# Nanobody substitutions against a bacterial ParE-like toxin domain

The target is a bacterial ParE-like toxin domain-containing protein: MRHFASPSYWECYERLPENIRNIANKNFKLLKTNPSLPSLHLKKVKRYYSVRIGMKYRALGIGIKEGILWFWIGTHSEYDKIISQIG

The starting nanobody, numbered sequentially rather than by an antibody scheme, is: QVQLQESGGGLVQAGGSLRLSCAASGSPLSSLGAGWYRQAPGKEREFVAGIDILGRTGYADSVKGRFTISRDNAKNTVYLQMNSLKPEDTAVYYCAVARLLFGFRTARREGGYYYWGQGTQVTVSS

The two are predicted to dock like this:
Amino acid sequence: MRHFASPSYWECYERLPENIRNIANKNFKLLKTNPSLPSLHLKKVKRYYSVRIGMKYRALGIGIKEGILWFWIGTHSEYDKIISQIG
Amino acid sequence: QVQLQESGGGLVQAGGSLRLSCAASGSPLSSLGAGWYRQAPGKEREFVAGIDILGRTGYADSVKGRFTISRDNAKNTVYLQMNSLKPEDTAVYYCAVARLLFGFRTARREGGYYYWGQGTQVTVSS
């Protein structure tokens, strides 16, 4: 399974605290090599995928033909708002 | 398929105000990122203001403090309130929307995922 990131993902990523960016980098390396790790909490709902980034952050992706396109990363409270608007 | 209809353009004296509207149909604006772009004669289209799905806003430096983007989900409409207008603001203003767009300040000029309106002319006289 291949993983891609959109320009929107990188803009959100740049707004994160440095320690959270480091965790995101680590977690996406693990997604590529060991996606079933429980600490990742990789979930799929319809076309959407989510992973945990530390305790308070999440990333969102969408299923595409080539794999997963990650389009957002941010706080858990932002995640809840997004899911309520697109779910 | 999203369809966009801009309105509110016109001729205004320097220092004046205008409010542009962009009515959307085909999808709820609450599920889309939206933005305003402008193109003056002989120039490339440039980003003016954007609002993402979370309601975060971003502005070009040239309009910051003078322009305000907002959204009314009940009317499925995006607005651009333009205050303290200058002759340099003269341009055709375009509304654009995209799915799954966050952080609308990226350097996206035109492209595959945006739906665009036809534009509305704003002319600021000195």

All structures and binding outcomes here are computed predictions, not measurements.

## CDR2 and CDR3 at the target's helices

What does the nanobody mutant F102W/G103S do relative to the starting design, which serves as the baseline?

It is expected to reduce affinity greatly, and no reliable pose emerges. In the baseline, CDR3 residue F102 rests against target F71, W72 and I82 and makes a backbone hydrogen bond to target S8, while G103 only grazes target E11. Tryptophan may crowd this hydrophobic site, or serine may restrict a loop that needs glycine's flexibility.

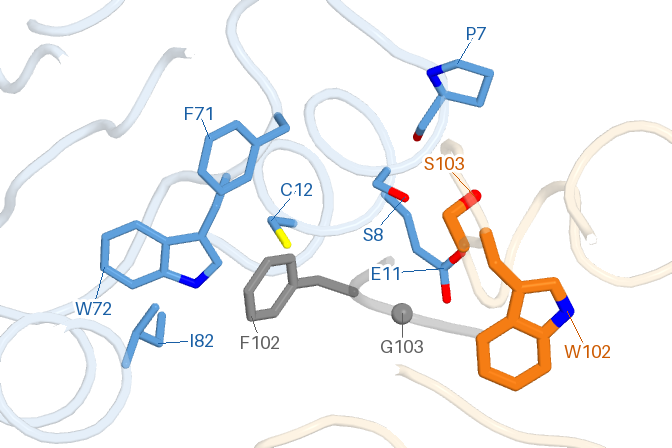
F102W/G103S is overlaid on the baseline pose near target S8, E11, F71, W72 and I82, with old side chains gray, new ones orange and target residues blue. Throughout, dashed lines are the polar contacts of just the one model drawn; a bond that most other predictions lack is treated as absent in the text.

How does R56N, in CDR2, compare?

Predicted binding is reduced, and the placement becomes uncertain. R56 forms a salt bridge with target E78 and lies against target R15 despite their like charges. Asparagine is shorter and neutral, so the lost reach and charge probably outweigh any relief from repulsion.

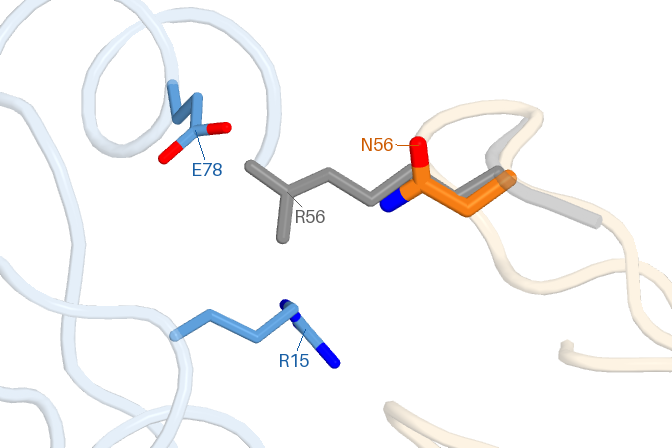
R56N is shown with target R15 and E78.

What happens with R105E/T106H in CDR3?

This pair is predicted to impair binding severely, leaving no dependable pose. R105 makes a backbone hydrogen bond to target E11, and T106 lightly touches target P7. Glutamate would bring negative charge toward an acidic helix face, a plausible penalty, although the bulkier histidine may also contribute.

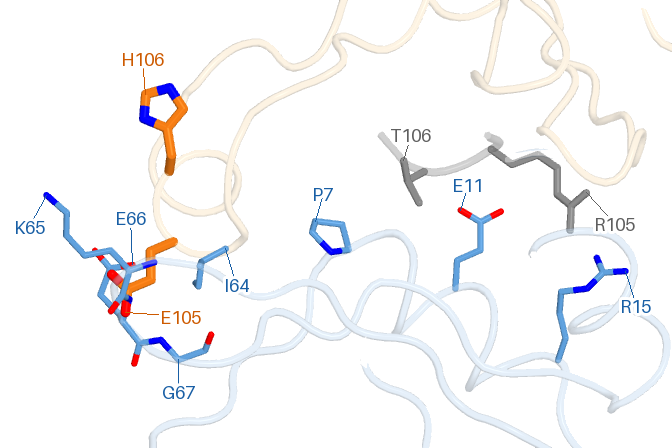
R105E/T106H is overlaid on the baseline pose near target P7, E11 and R15.

## The target's strands and their surroundings

What is the effect of S31N/L100W/G103D?

Predicted binding is sharply reduced, with no clear docking arrangement. L100 sits on the target's strand residues I62 and F71, whereas S31 and G103 only brush target Q85 and E11, respectively. Tryptophan could be too large for the strand surface and aspartate could repel E11, but this mutant cannot separate the causes.

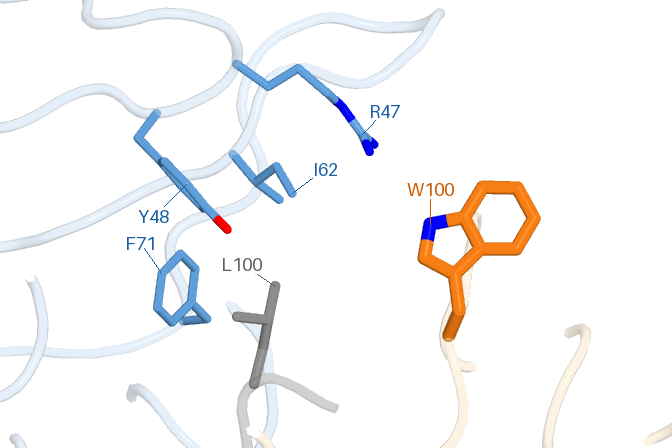
L100W is overlaid on the baseline pose near target Y48, I62 and F71.

How does R56Q/F102Y fare?

It is expected to reduce affinity substantially, and the complex cannot be placed with confidence. Glutamine, like asparagine, cannot make R56's salt bridge to target E78. Tyrosine keeps the ring of F102 but would bring a hydroxyl toward the nonpolar target residues F71, W72 and I82. Either substitution could be costly.

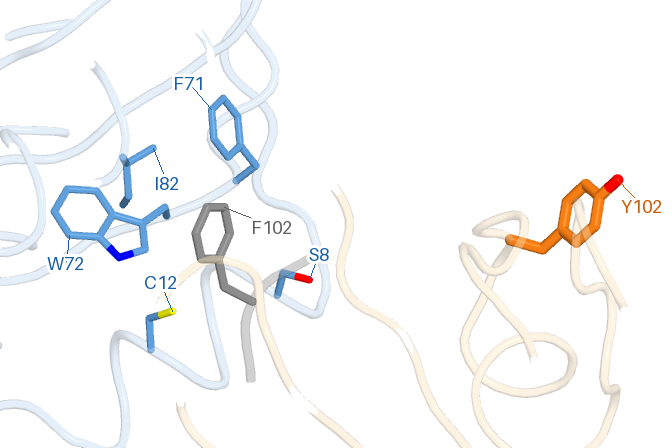
F102Y is overlaid on the baseline pose near target F71, W72 and I82.

What follows from L101V?

Predicted binding is greatly reduced, without a trustworthy pose. L101 makes only glancing contact with target S8, so the contacts do not explain a loss this large.

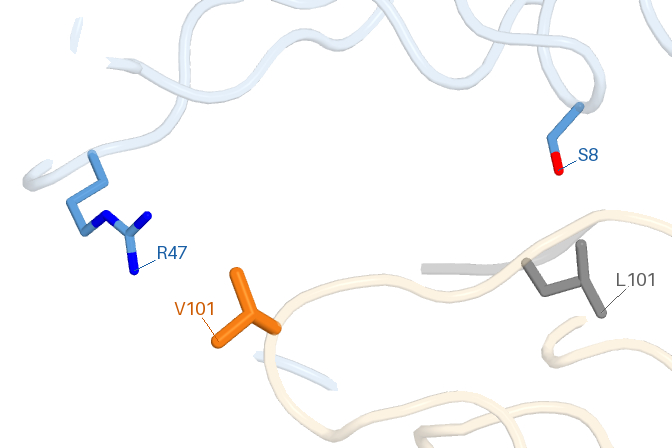
L101V is overlaid on the baseline pose near target S8 and R47.

## CDR1 and the hydrophobic contacts of CDR2 and CDR3

What does S30Q/L54Y do?

The mutant is predicted to impair binding heavily and has no well-defined pose. L54 nestles against E78, K81 and I82 on a target helix, with a backbone hydrogen bond to K81, while S30 skims target Q85. A rigid aromatic ring may fit that helix less well than leucine, though the longer side chain at 30 could share responsibility.

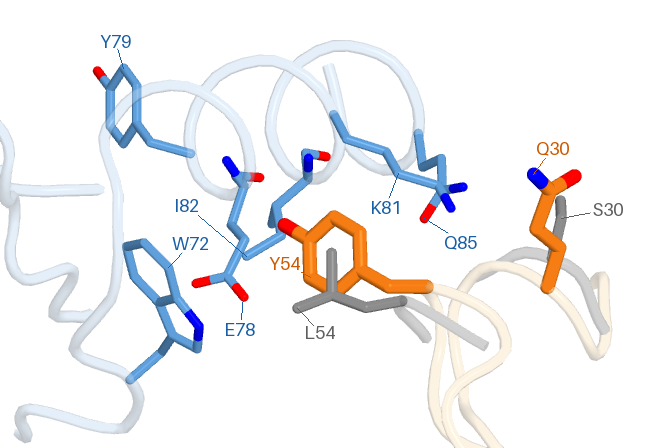
S30Q/L54Y is overlaid on the baseline pose near target E78, K81, I82 and Q85.

What about L100S?

It is expected to reduce affinity markedly, leaving the binding arrangement unresolved. Serine is small and polar, so it probably cannot cover target I62 and F71 as leucine does. As a lone substitution, it shows that position 100 matters in its own right.

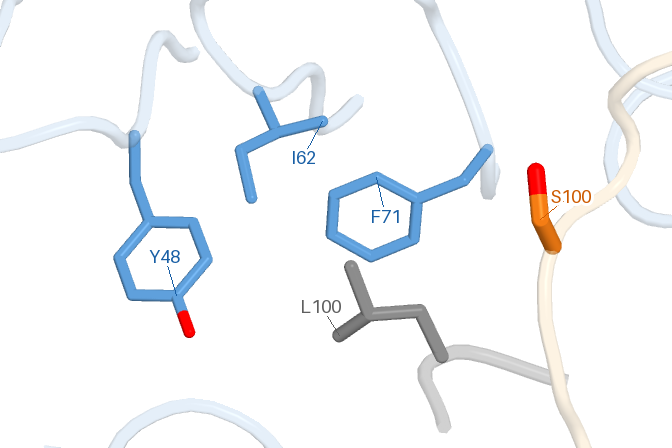
L100S is overlaid on the baseline pose near target Y48, I62 and F71.

How does S30N/L54V/L100F compare with the baseline?

Predicted binding is much reduced, and no convincing pose appears. Valine shortens the side chain lying against target E78, K81 and I82, phenylalanine puts a flat ring where leucine meets target I62 and F71, and asparagine alters a marginal contact with target Q85. Keeping 54 and 100 hydrophobic is not enough here, perhaps because shape also matters.

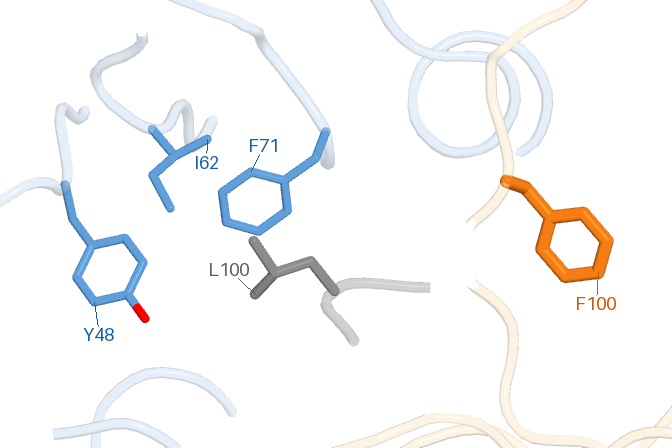
L100F is overlaid on the baseline pose near target Y48, I62 and F71.

What is the result of I53P/R56S in CDR2?

These substitutions are predicted to impair binding strongly, with the nanobody's position left uncertain. I53 leans on target Q85, and proline would constrain the backbone and remove its amide hydrogen. Serine is another short, neutral replacement for R56 that cannot form the salt bridge with target E78. Their separate effects are unknown.

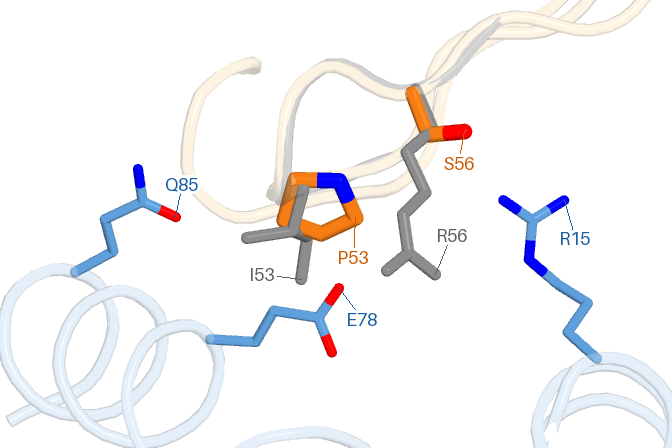
I53P/R56S is overlaid on the baseline pose near target R15, E78 and Q85.

## Along the CDR3 loop

What does F102W/G103A/R105K do?

Predicted binding is reduced, again without a reliable pose. Lysine preserves the positive charge near target E11, but tryptophan enlarges the ring facing target F71, W72 and I82, and alanine replaces the flexible glycine. The loss is milder than with F102W/G103S, though that difference cannot be assigned to one substitution.

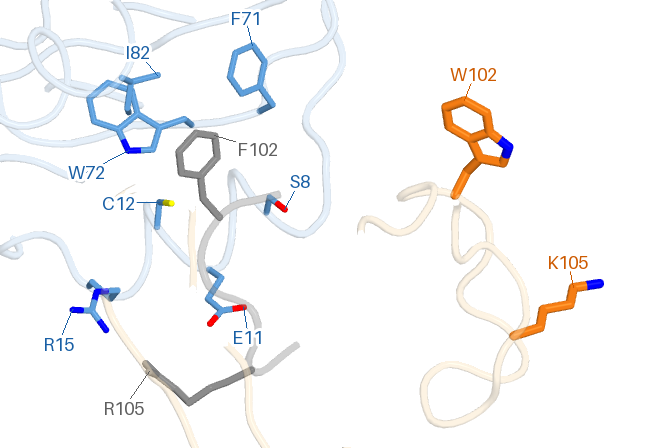
F102W/R105K is overlaid on the baseline pose near target E11, F71, W72 and I82.

How does F104E fare?

A large drop in affinity is expected, and the pose is undetermined. F104 has only slight contact with target E11, so lost interface packing is an unlikely cause. Repulsion between the new glutamate and the nearby acidic helix is one possibility.

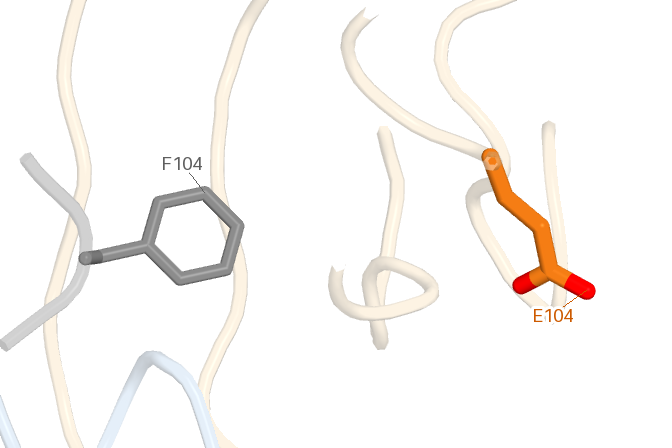
F104E is overlaid on the baseline pose, with no target residue close enough to be drawn.

What happens with L101T/A107L?

Predicted binding is greatly improved, and this mutant becomes the baseline. T101 grazes target S8 just as leucine does, and position 107 has no persistent target contact before or after. The gains lie elsewhere: S30 and I53 make backbone hydrogen bonds to target Q85, and T106 settles against target S8.

The pair may favor a better-fitting loop conformation. Threonine is close to valine in shape, so the contrast with L101V could reflect its hydroxyl, the leucine at 107 or both.

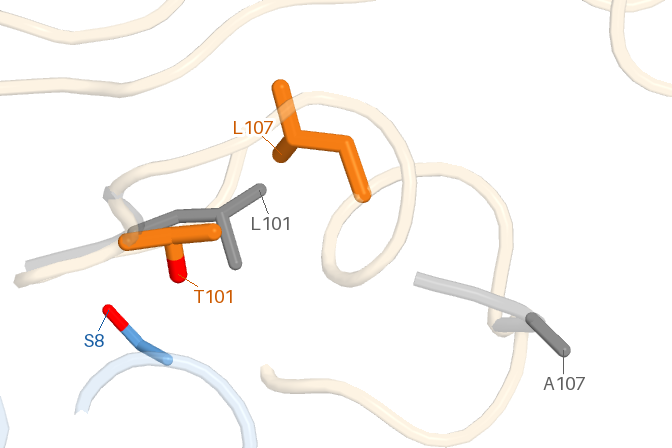
L101T/A107L is shown with target S8.

What is the effect of adding R99P/F104P/Y114L?

It is expected to enhance affinity, and all three substitutions are carried forward. Positions 99 and 114 make no sustained target contact in either design. F104 has a backbone hydrogen bond to target E11 in the baseline, whereas P104 only brushes that residue, but the nanobody's R109 gains contact with target P7. The prolines may stiffen CDR3 in a useful shape, though no substitution is tested alone.

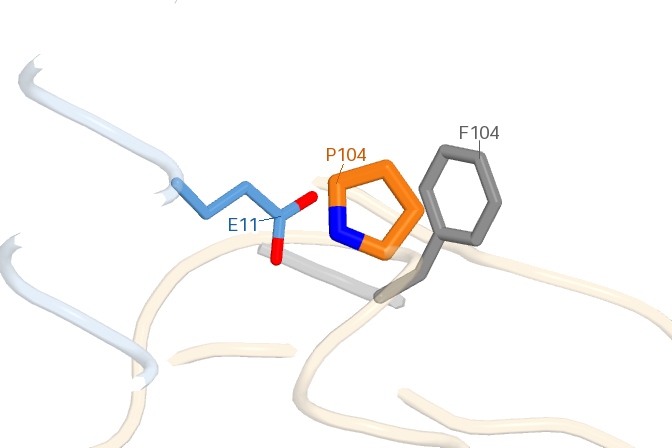
F104P is shown with target E11.

## CDR1, CDR2 and the strand surface

What does L32F, in CDR1, do?

It is predicted to improve binding and joins the baseline. Neither leucine nor phenylalanine here touches the target consistently. Elsewhere, S30 gains a hydrogen bond to the backbone of target Q85 and L100 reaches target Y48, while I53 loses its packing on Q85 and L54 its backbone hydrogen bond to target K81. The larger ring probably acts indirectly, by shifting the neighboring loops.

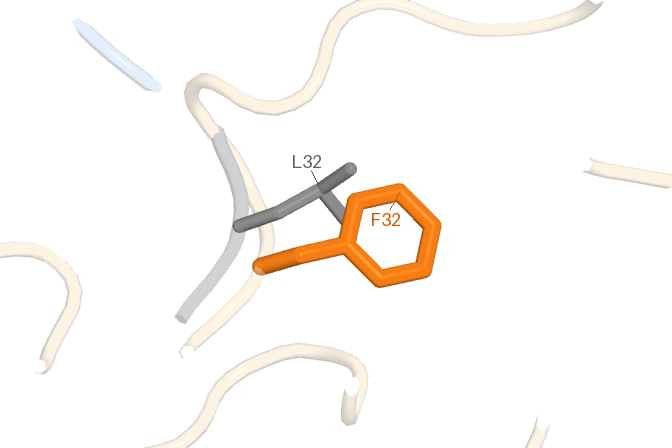
L32F is shown with no target residue close enough to be drawn.

How does I53L/L54K/L100W compare?

Predicted binding is severely reduced, and no pose is dependable. In the baseline, I53 rests on target I86 and makes a backbone hydrogen bond to Q85, L54 lies against target E78, K81 and I82, and L100 covers target Y48, I62 and F71. The mutant changes the branching at 53, adds positive charge near K81 and enlarges 100, any of which might disturb the fit.

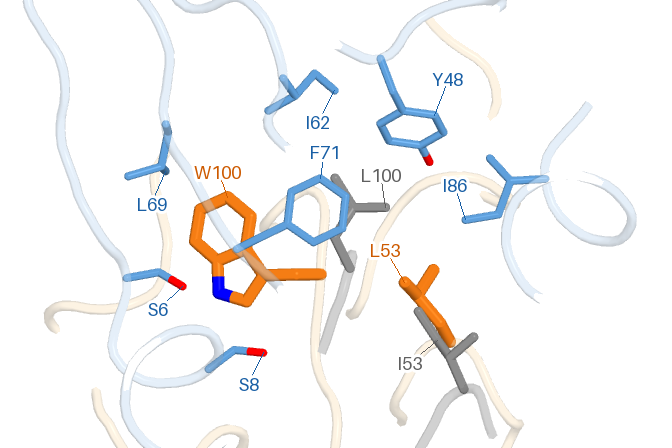
I53L/L100W is shown with target Y48, I62, F71 and I86.

What follows from L100K?

This substitution is expected to reduce affinity greatly, with no confident placement. Lysine has a long hydrocarbon stem, but burying its charged tip against target Y48, I62 and F71 would probably be costly.

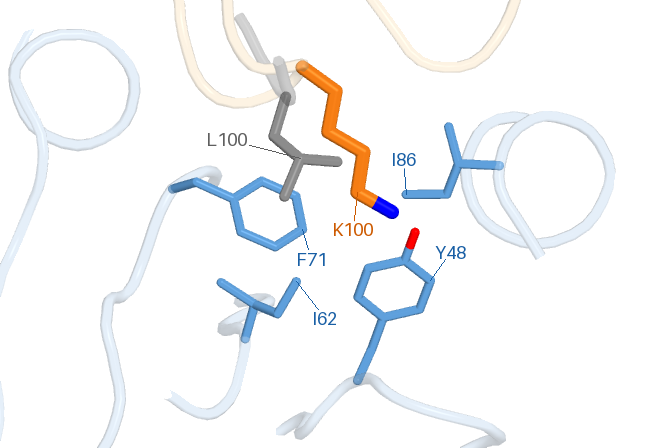
L100K is overlaid on the baseline pose near target Y48, I62, F71 and I86.

What does L100W do by itself?

It is predicted to impair binding sharply, and the pose is uncertain. Tryptophan is hydrophobic, so its bulk and shape are the likelier problem against target Y48, I62 and F71. It could therefore account for the losses in the earlier mutants containing it, though their other substitutions may also be harmful.

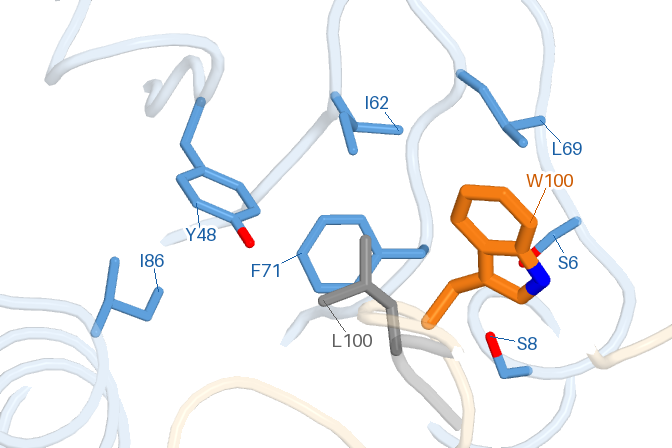
L100W is shown with target Y48, I62, F71 and I86.

## What the target wants from a binder

The best design carries L32F/R99P/L101T/F104P/A107L/Y114L, with a confidently modelled interface and predicted binding far better than at the start.

Its sequence is: QVQLQESGGGLVQAGGSLRLSCAASGSPLSSFGAGWYRQAPGKEREFVAGIDILGRTGYADSVKGRFTISRDNAKNTVYLQMNSLKPEDTAVYYCAVAPLTFGPRTLRREGGYLYWGQGTQVTVSS

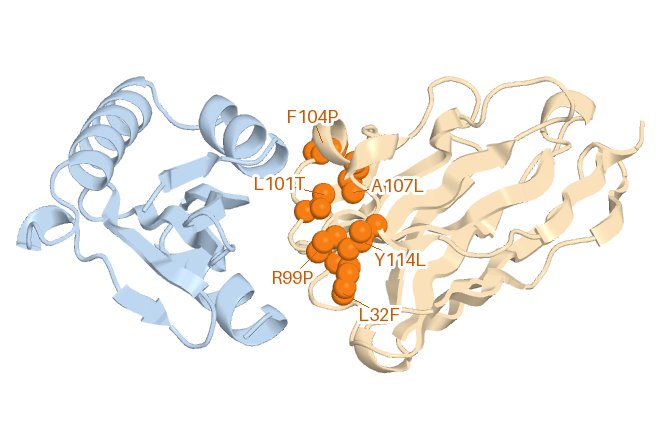
The whole final complex is shown with the target pale blue, the nanobody pale orange and side chains that differ from the start as orange spheres.

The predictions favor a closely fitted hydrophobic center. L100 covers target Y48, I62 and F71, and smaller polar, charged and bulky aromatic replacements each fail alone. F102 meets target S8, C12, F71, W72 and I82, while L54 lies against target E78, K81 and I82. Phenylalanine and leucine appear to suit these two sites, although their replacements are tested only in combinations.

Around this center, S30 and I53 hydrogen-bond to target Q85, and S31 and I53 rest on target I86. R105 forms a salt bridge with target E14, T106 hydrogen-bonds to target P7 and E11, and R109 leans on P7. These contacts suggest small polar residues at 30 and 106, a branched hydrophobic one at 53 and positive charge at 105. Arginine is also favored at 56, where it still lies against target R15, although its salt bridge with E78 is not seen in the final model.

The predictions argue against enlarging the central hydrophobic residues, shortening R56 or adding acidic residues near target E11 and E14. Every retained substitution has little or no direct target contact, which suggests that the gains come from positioning the loops around their existing anchors.